The target was endoribonuclease YbeY from a Planctomycetota bacterium.

Target sequence: MMDVTVVCDRVPLDAEVLSRVTAAIFRGEGADPLSVSLVVVDDAHMRQVNAEHLGHDWTTDVIAFDLREDTLDEDGPECEVYVNAELAAREASSRGGEASSELLFYVVHGLLHLLGYHDGTPAERGGMHALQRRYLEAAGVIPPN

Starting minibinder: EEIEIKGVKLSKEVEDKLKEAAKTMKEGENPKELFEIMREYYEEYYSVQLINLDGIPYLKIIKIYEYDSERYGR

Structure prediction before any mutation:
């Protein structure tokens, strides 16, 4: 089950498409669905989240929180994922693609990390990119370039 | 006062360093010093926040993944 909070509405995000993408991921990975809080933000809000939690003074495309060990809020989501719609719009414009596909690409990336994937090496990055594209395609989304 | 650790389990050495650093902090302050302690021991990212719940101070420790767009090699 995914709960979506839209702080930045620059990029449309179809609930049915989002549902298909997340279902494809959990099914494809053989995982029980995670309860996800998805927060769609802009550059400034993402920079604030990054500074508040990691001390980083920069914006980025996705920050994912693993809340499964958080015993202080047992009724809360198992994870929270922040995605940057302003950045998604910029990247889509630069690459000639759809902003919604780019934003979904960030969502998939965050969820794959929460499912145990890493991207610290070129091989791992290539593997994650391939999975991201595959899950978007499975959900009927044309992956971004 | 004793600060409790919640969330991800860490070694006693790291927990003790976090607790000592937190003694001079207020709830809601930027946790830069706590973050720097974690970076000394781990390559992975963790959020470490001081919170007060019903008068009891806690350090809440959550594993985080940050995706750096420069590492997103497209």
């Amino acid at each position: 089950m995914m709960d979506v909070t839209v702080v930045c509405d620059r990029v449309p995000l179809d609930a049915e498409v989002l549902s298909r993408v997340t279902a494809a991921i959990f099914r494809g990975e053989g995982a029980d669905p995670l309860s996800v809080s998805l927060v769609v933000v802009d550059d400034a809000h993402m920079r604030q989240v990054n500074a508040e939690h990691l001390g980083h003074d920069w914006t980025t495309d996705v920050i994912a929180f693993d809340l499964r060990e958080d015993t202080l809020d047992e009724d809360g989501p198992e994870c929270e994922v922040y995605v940057n719609a302003e950045l998604a719009a910029r990247e889509a414009s630069s690459r000639g693609g759809e902003a919604s596909s780019e934003l979904l690409f960030y969502v998939v990336h965050g969820l794959l990390h929460l499912l145990g994937y890493h991207d610290g090496t070129p091989a791992e990055r290539g593997g994650m990119h391939a999975l991201q594209r595959r899950y978007l395609e499975a959900a009927g989304v044309i992956p971004p370039n | 006062e004793e600060i409790e650790i919640k969330g991800v389990k860490l070694s006693k050495e790291v927990e003790d360093k976090l607790k000592e650093a937190a003694k001079t902090m207020k709830e809601g302050e930027n946790p830069k010093e706590l973050f720097e302690i974690m970076r000394e021991y781990y390559e992975e990212y963790y959020s470490v926040q001081l919170i007060n719940l019903d008068g009891i101070p806690y350090l809440k420790i959550i594993k985080i993944y940050e995706y750096d767009s420069e590492r997103y090699g497209r």

All structures here were predicted, and every outcome came from comparing computed interfaces rather than from measurement.

## Step 1: Asn30 and Phe35

The binder received histidine in place of Asn30, a loop residue without a steady contact, and leucine in place of Phe35, which leaned from the second helix onto the target's Leu54. Modeled together, they appeared to leave binding unaffected, and the starting design was kept. His30 reached the target's Glu52, while Leu35 still met Leu54, suggesting that a smaller hydrophobic side chain could do that job.

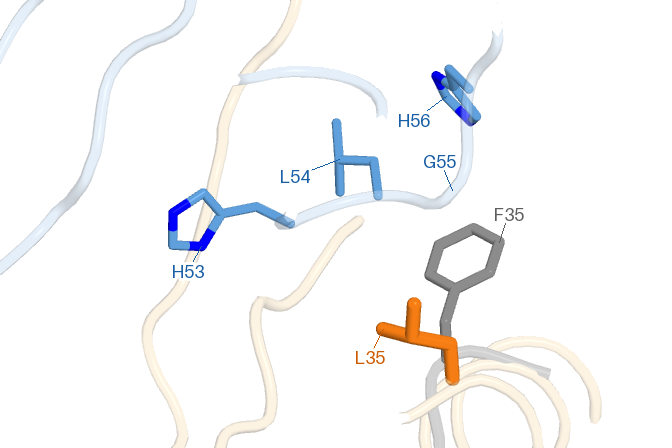
Leucine in place of binder Phe35 near target His53, Leu54 and His56, with the old side chain gray, the new one orange and the target blue. In every panel, a dashed line is a polar contact in that particular model; the description keeps to bonds found in a majority of the models.

## Step 2: Val8, Tyr45 and Ile64

Next came lysine in place of Val8, arginine in place of Tyr45 and alanine in place of Ile64. On the target, Val8 had grazed Glu69, Tyr45 had covered Leu54 and His56, and Ile64 had nestled among His53, Leu54 and Phe65. The combination seemed to hurt predicted binding. Arg45 hydrogen-bonded to His56 but left Leu54, and Ala64 lost His53, so thinner hydrophobic cover was a likely cause.

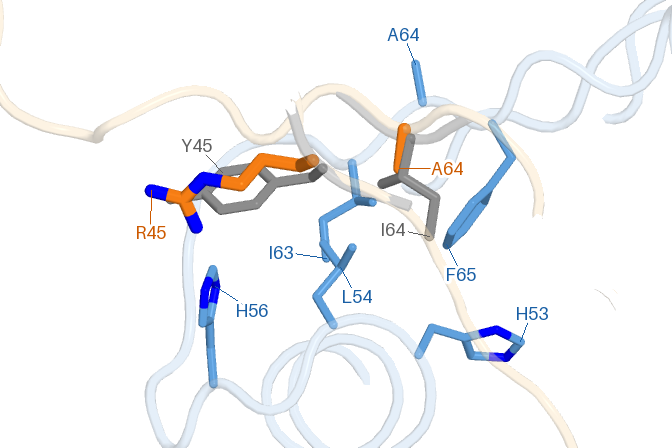
Alanine in place of binder Ile64 and arginine in place of Tyr45, near target Leu54, His56 and Phe65.

## Step 3: Leu53, Glu66 and Tyr67

This step put methionine in place of both Leu53 and Tyr67, and alanine in place of Glu66. Leu53 had brushed target Leu72, and Glu66 had hydrogen-bonded to target Asn50, His56 and Trp58. Tyr67 had formed backbone bonds with target Thr60 and Val62 and rested against His109.

The model left the interface about as strong as before. Met53 settled against target Leu72 and Ala66 against Ile63, but the hydrogen bonds at 66 and 67 vanished. The contacts do not explain why this cost so little.

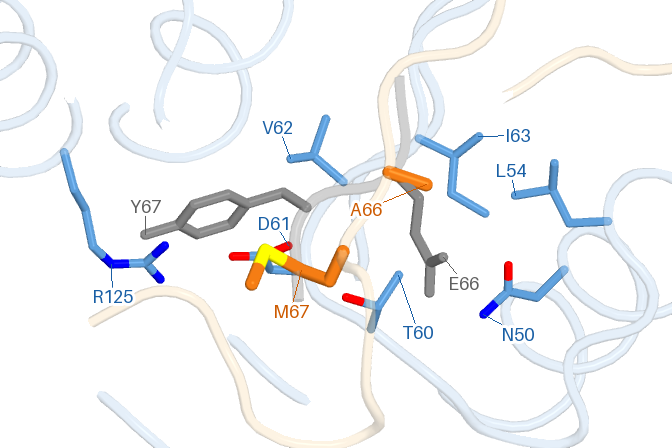
Methionine in place of binder Tyr67 and alanine in place of Glu66, near target Asn50, Thr60 and Val62.

## Step 4: Leu53, Glu66 and Arg74

Valine went in place of Leu53, lysine in place of Glu66 and tyrosine in place of Arg74. That terminal arginine had formed a salt bridge with target Glu102 and touched Arg95, Phe105 and His129. Applied to the best design so far, the set was neutral for predicted binding. Tyr74 found no steady partner, while Lys66 kept hydrogen bonds to target Asn50 and His56. Position 66 apparently did not need a negative charge.

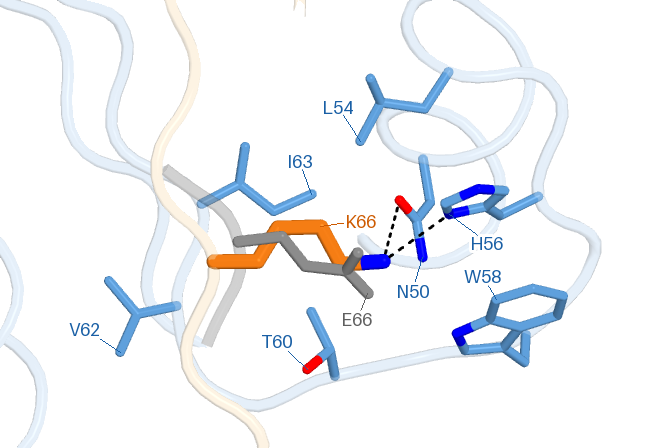
Lysine in place of binder Glu66, near target Asn50, His56 and Trp58.

## Step 5: Ser47, Tyr65 and Glu66

The replacements were asparagine in place of Ser47, threonine in place of Tyr65 and histidine in place of Glu66. Ser47 had hydrogen-bonded to target His53. Tyr65, in the binder's third strand, had paired its backbone with target Ala64 and lain against His113 and Leu114. The trio was expected to weaken binding greatly. The model could not place the binder reliably, but since position 66 had tolerated other residues, 47 and 65 were the likelier suspects.

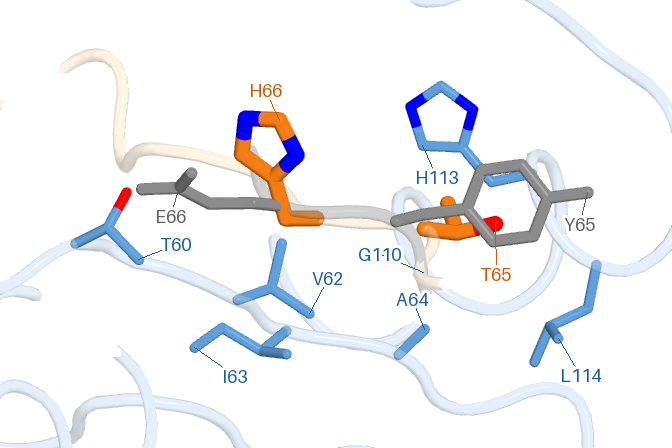
Histidine in place of binder Glu66 and threonine in place of Tyr65, laid onto the earlier pose near target Thr60, Ala64 and His113.

## Step 6: Ile64 and Tyr65

Two strand neighbors changed, with asparagine in place of Ile64, which had touched target Leu54 and Phe65, and phenylalanine in place of Tyr65, beside target His113. In the model, the pair appeared to impair binding severely, leaving no trustworthy pose. A polar amide probably suited that hydrophobic patch poorly, though the missing tyrosine hydroxyl may also have mattered.

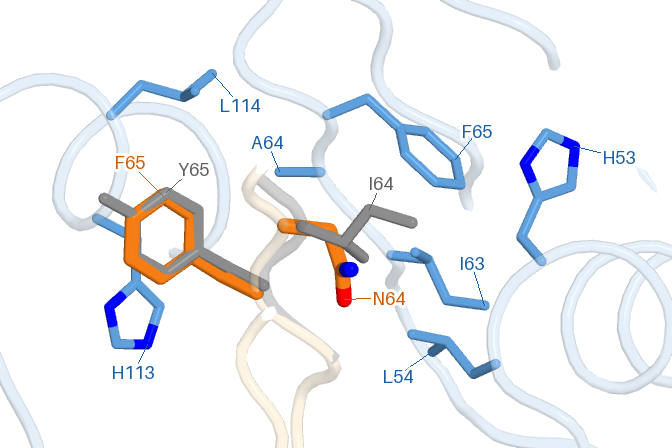
Phenylalanine in place of binder Tyr65 and asparagine in place of Ile64, near target Leu54, Phe65 and His113.

## Step 7: Tyr45 and Arg74

Here threonine stood in place of Tyr45, the cover for target Leu54 and His56, and tyrosine in place of Arg74, the partner of target Glu102. The change seemed to hurt predicted binding badly. Thr45 kept only Leu54, and Tyr74 merely skimmed target His129. Because Tyr74 had been tolerated in step 4, losing the ring at 45 was the more plausible cause.

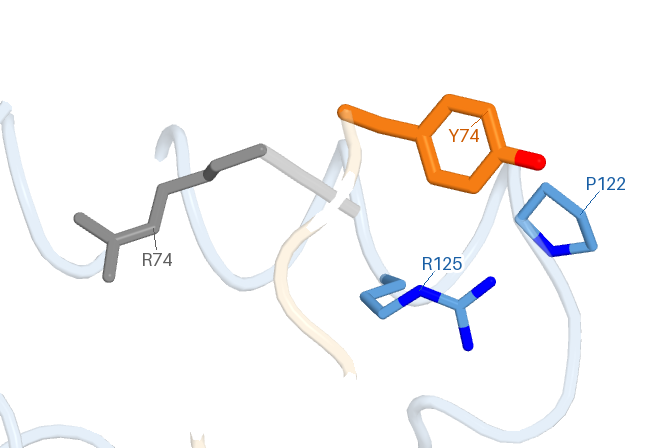
Tyrosine in place of binder Arg74 near target Pro122 and Arg125, with the old binder laid onto the new pose.

## Step 8: Ser47 and Gln49

The second strand took isoleucine in place of Ser47 and methionine in place of Gln49. Both had faced target His53, the serine with a hydrogen bond and the glutamine only lightly. The model indicated a much weaker interface. Ile47 touched target His53 and Phe65 without that bond, Met49 lost contact, and binder Ile64 slipped off His53. The spot probably suited a small hydroxyl better than a bulky hydrocarbon.

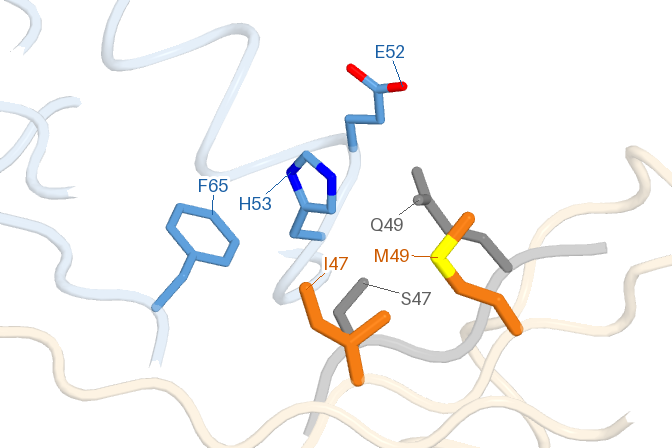
Isoleucine in place of binder Ser47 and methionine in place of Gln49, near target Glu52, His53 and Phe65.

## Step 9: Gly7 and Tyr65

Glutamine went in place of Gly7, which had grazed target Glu69, and glutamate in place of Tyr65, which had rested on target His113 and Leu114. Together they strongly disfavored predicted binding, and no dependable pose emerged. Trading a ring for a charge beside Leu114 was likely costly, although the loop may also have needed glycine's flexibility.

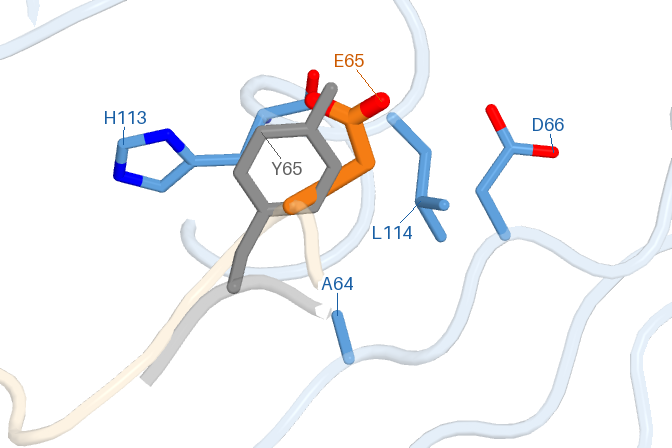
Glutamate in place of binder Tyr65, near target Ala64, His113 and Leu114.

## Step 10: Phe35 and Ser47

This step tried alanine in place of Phe35 and histidine in place of Ser47, which had contacted target Leu54 and His53 respectively. The pair was expected to weaken binding sharply, and the binder's position became uncertain. Alanine may have been too short to reach Leu54, or histidine too large for the serine's space.

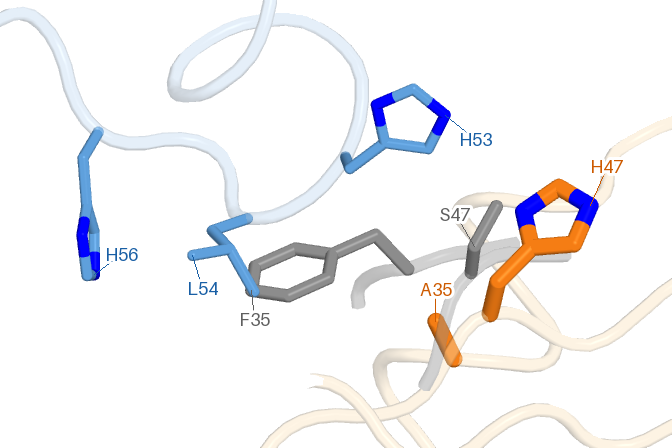
Alanine in place of binder Phe35 and histidine in place of Ser47, near target His53 and Leu54.

## Step 11: Val8, Leu53 and Ile64

The binder received histidine in place of Val8, lysine in place of Leu53 and valine in place of Ile64. The first two had only brushed target Glu69 and Leu72, while Ile64 had sat against target His53, Leu54 and Phe65. As modeled, the set appeared to enhance binding, and it became the best design so far.

His8 hydrogen-bonded to Glu69, Lys53 bonded to the backbone of Leu72, and Val64 retained Leu54 and Phe65. The new bonds to this target loop may have helped, as may valine's compact, strand-friendly shape.

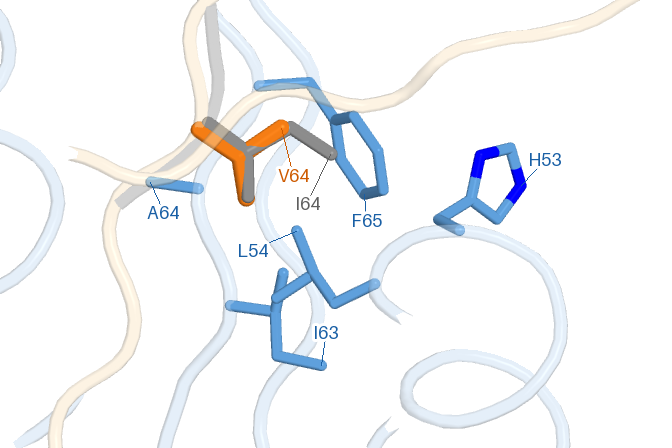
Valine in place of binder Ile64, near target His53, Leu54 and Phe65.

## Step 12: Lys6, Lys63 and Tyr67

Isoleucine went in place of Lys6, glutamate in place of Lys63 and glutamine in place of Tyr67. Lys6 had touched target Leu72, Lys63 had paired backbones with target Asp66, and Tyr67 by now also hydrogen-bonded to target His129. The change seemed to hurt predicted binding. Ile6 kept its contact, but Glu63 put a negative charge beside Asp66, and Gln67 traded the His129 bond for one to target His109. Repulsion plausibly contributed.

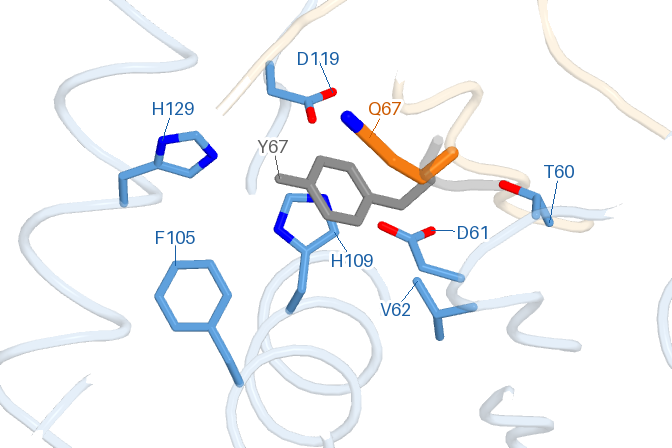
Glutamine in place of binder Tyr67, near target Asp61, His109 and His129.

## Step 13: Tyr45, Val64 and Tyr67

The replacements were threonine in place of Tyr45, leucine in place of Val64 and histidine in place of Tyr67. The first two had shared target Leu54, and Tyr67 had reached target His129. The model pointed to a weaker interface. Leu64 kept valine's partners, but Thr45 again lost target His56, and His67 bonded to target Asp61 instead of His129. Either shortened tyrosine position could have been responsible.

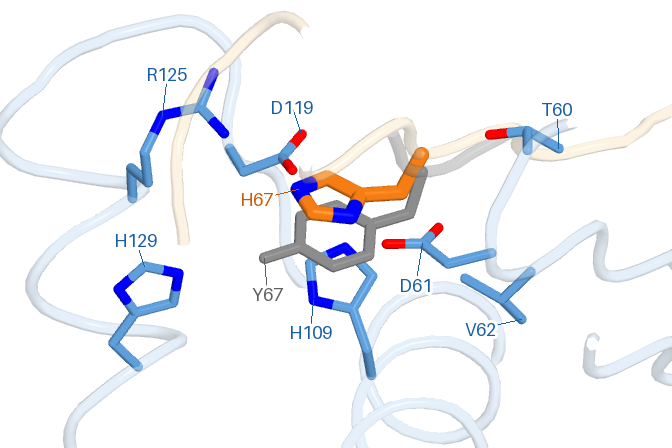
Histidine in place of binder Tyr67, near target Asp61, His109 and His129.

## Step 14: Lys6, Tyr45 and Val48

Three conservative replacements followed: arginine in place of Lys6, phenylalanine in place of Tyr45 and isoleucine in place of Val48. The originals had touched target Leu72, Leu54 with His56, and, faintly, His53. Applied to the best design so far, they disfavored predicted binding. Arg6 and Ile48 changed few contacts, while Phe45 held His56 but lost Leu54, hinting that a ring alone could not stand in for tyrosine.

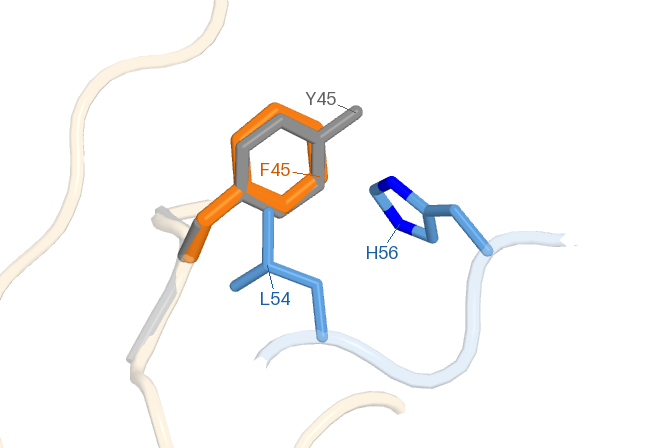
Phenylalanine in place of binder Tyr45, near target Leu54 and His56.

## Step 15: Tyr45, Tyr58 and Arg71

This step put glutamate in place of Tyr45, proline in place of Tyr58 and tryptophan in place of Arg71. Tyr45 had spanned target Leu54 and His56, Tyr58 had pressed against target Leu72, and Arg71 had skimmed target Trp58. The set was expected to weaken binding substantially. Glu45 lost His56, Pro58 hardly reached Leu72, and Trp71 made no steady contact. Proline, lacking a backbone NH, may also have disturbed the third strand.

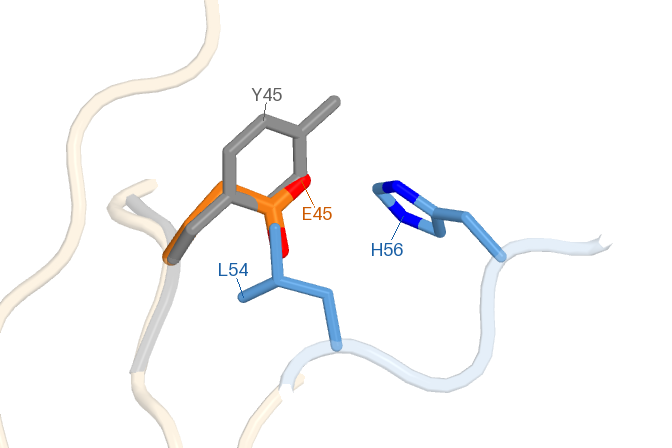
Glutamate in place of binder Tyr45, near target Leu54 and His56.

## Step 16: Lys6 and Glu66

Aspartate went in place of Lys6, next to target Leu72, and isoleucine in place of Glu66, which had hydrogen-bonded to target Asn50, His56 and Trp58. The modeled pair appeared to enhance binding and was carried forward.

Asp6 hydrogen-bonded to the side chain and backbone of target Thr71, despite lying near the like-charged Asp70. Ile66 rested against target Leu54 and Thr60, and binder Tyr67 gained target Phe105, Tyr106 and His129 as packing partners. Glutamate's hydrogen bonds had already looked dispensable, and hydrophobic contact may have served better, though Asp6 could equally have driven the gain.

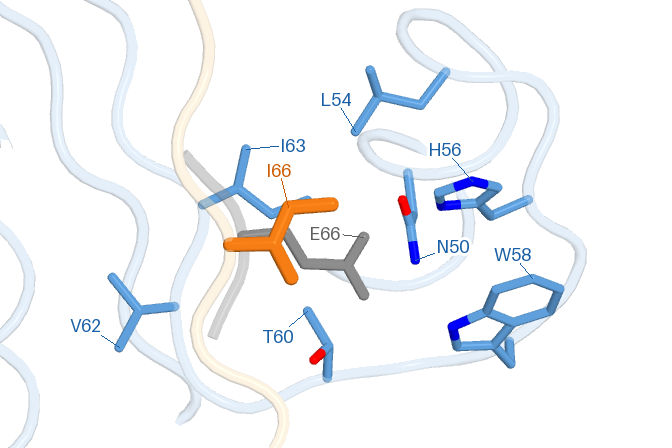
Isoleucine in place of binder Glu66, near target Leu54, His56 and Thr60.

## Step 17: Ile62 and Arg71

Next were methionine in place of Ile62, which had touched target Phe65 and Leu67, and aspartate in place of Arg71, which now lay against target Trp58. The change seemed to hurt predicted binding. Met62 kept both partners, but Asp71 left Trp58, and binder Asp68 lost its bond to target Thr60. The binder's tail may have been less well anchored.

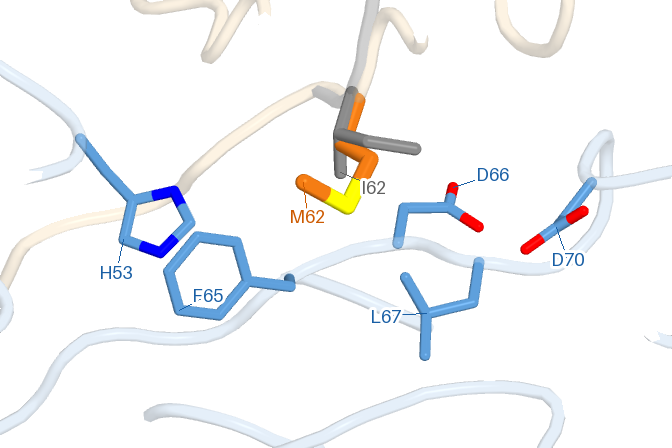
Methionine in place of binder Ile62, near target Phe65 and Leu67.

## Step 18: His8 and Phe35

Valine returned in place of His8, which had hydrogen-bonded to target Glu69, and leucine went in place of Phe35, by now touching target His53, Leu54 and Gly55. The model indicated a stronger interface, making this the best design so far. Val8 only grazed Glu69 and Leu35 touched just Leu54, so the contacts offer no explanation. The His8 bond was apparently unnecessary, and Leu35, part of a neutral pair in step 1, may have depended on its surroundings.

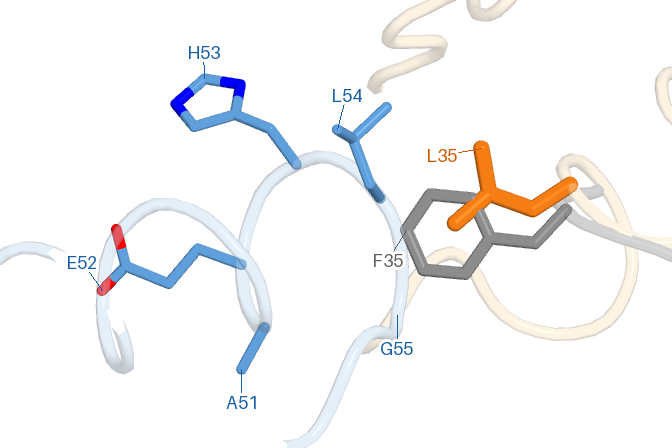
Leucine in place of binder Phe35, near target His53, Leu54 and Gly55.

## Step 19: Lys12, Glu29 and Tyr72

Glutamate went in place of Lys12, aspartate in place of Glu29 and asparagine in place of Tyr72. Only Tyr72 had approached the target, brushing Arg125. The set was neutral for predicted binding and was not kept. Asn72 gained a backbone bond to Arg125 while binder Ile51 lost target Leu72, probably minor shifts at the interface's edges.

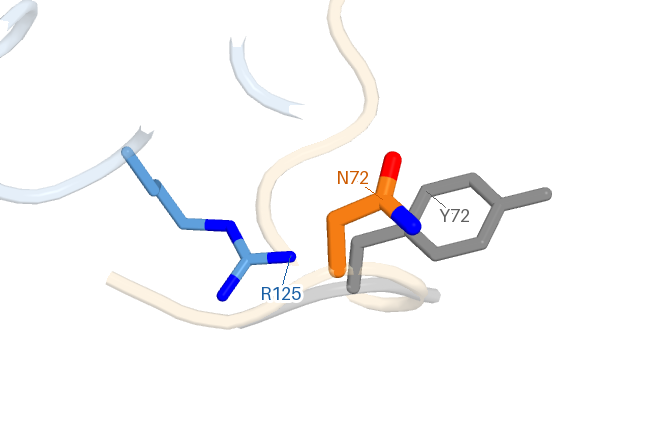
Asparagine in place of binder Tyr72, near target Arg125.

## What the predictions favored

The best design overall came from step 18. It carried Asp6, Leu35, Lys53, Val64 and Ile66, and its confidently modeled interface ranked far above that of the starting design.

Final sequence: EEIEIDGVKLSKEVEDKLKEAAKTMKEGENPKELLEIMREYYEEYYSVQLINKDGIPYLKIIKVYIYDSERYGR

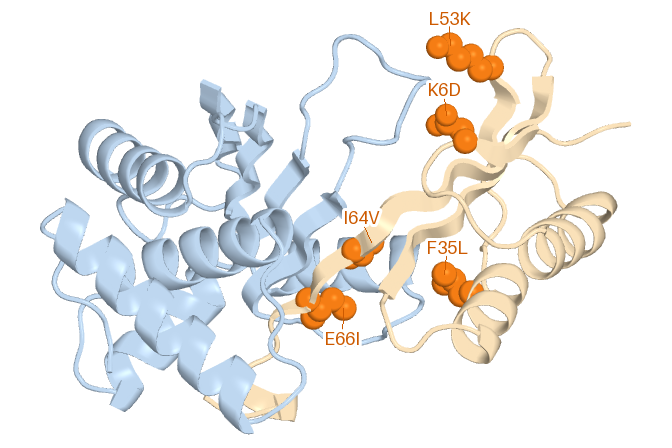
The final complex, with the target pale blue, the binder pale orange and side chains that differ from the start as orange spheres.

The predictions favored a binder whose third strand paired with the target's strand, through backbone bonds from binder residues 63, 65 and 67 to target Asp66, Ala64 and Val62. Around target Leu54, Phe65 and Leu67 they favored medium-sized hydrophobic side chains, with leucine at binder position 35, valine at 64 and isoleucine at 62 and 66. At the target's Thr71 and Leu72 loop, they favored hydrogen-bonding partners such as binder Asp6 and Lys53.

Three binder residues looked especially worth keeping: Tyr45 across target Leu54 and His56, the small Ser47 bonded to His53, and Tyr65 against His113 and Leu114. Every variant that altered one fared worse, although each carried other replacements too. Binder Tyr67 and Arg74 made broad contacts, yet each was replaced once without a net predicted loss. The predictions also argued, with the same caution about combined replacements, against a tiny or polar residue at binder position 64, an acid at 63 beside target Asp66, and proline in the pairing strand.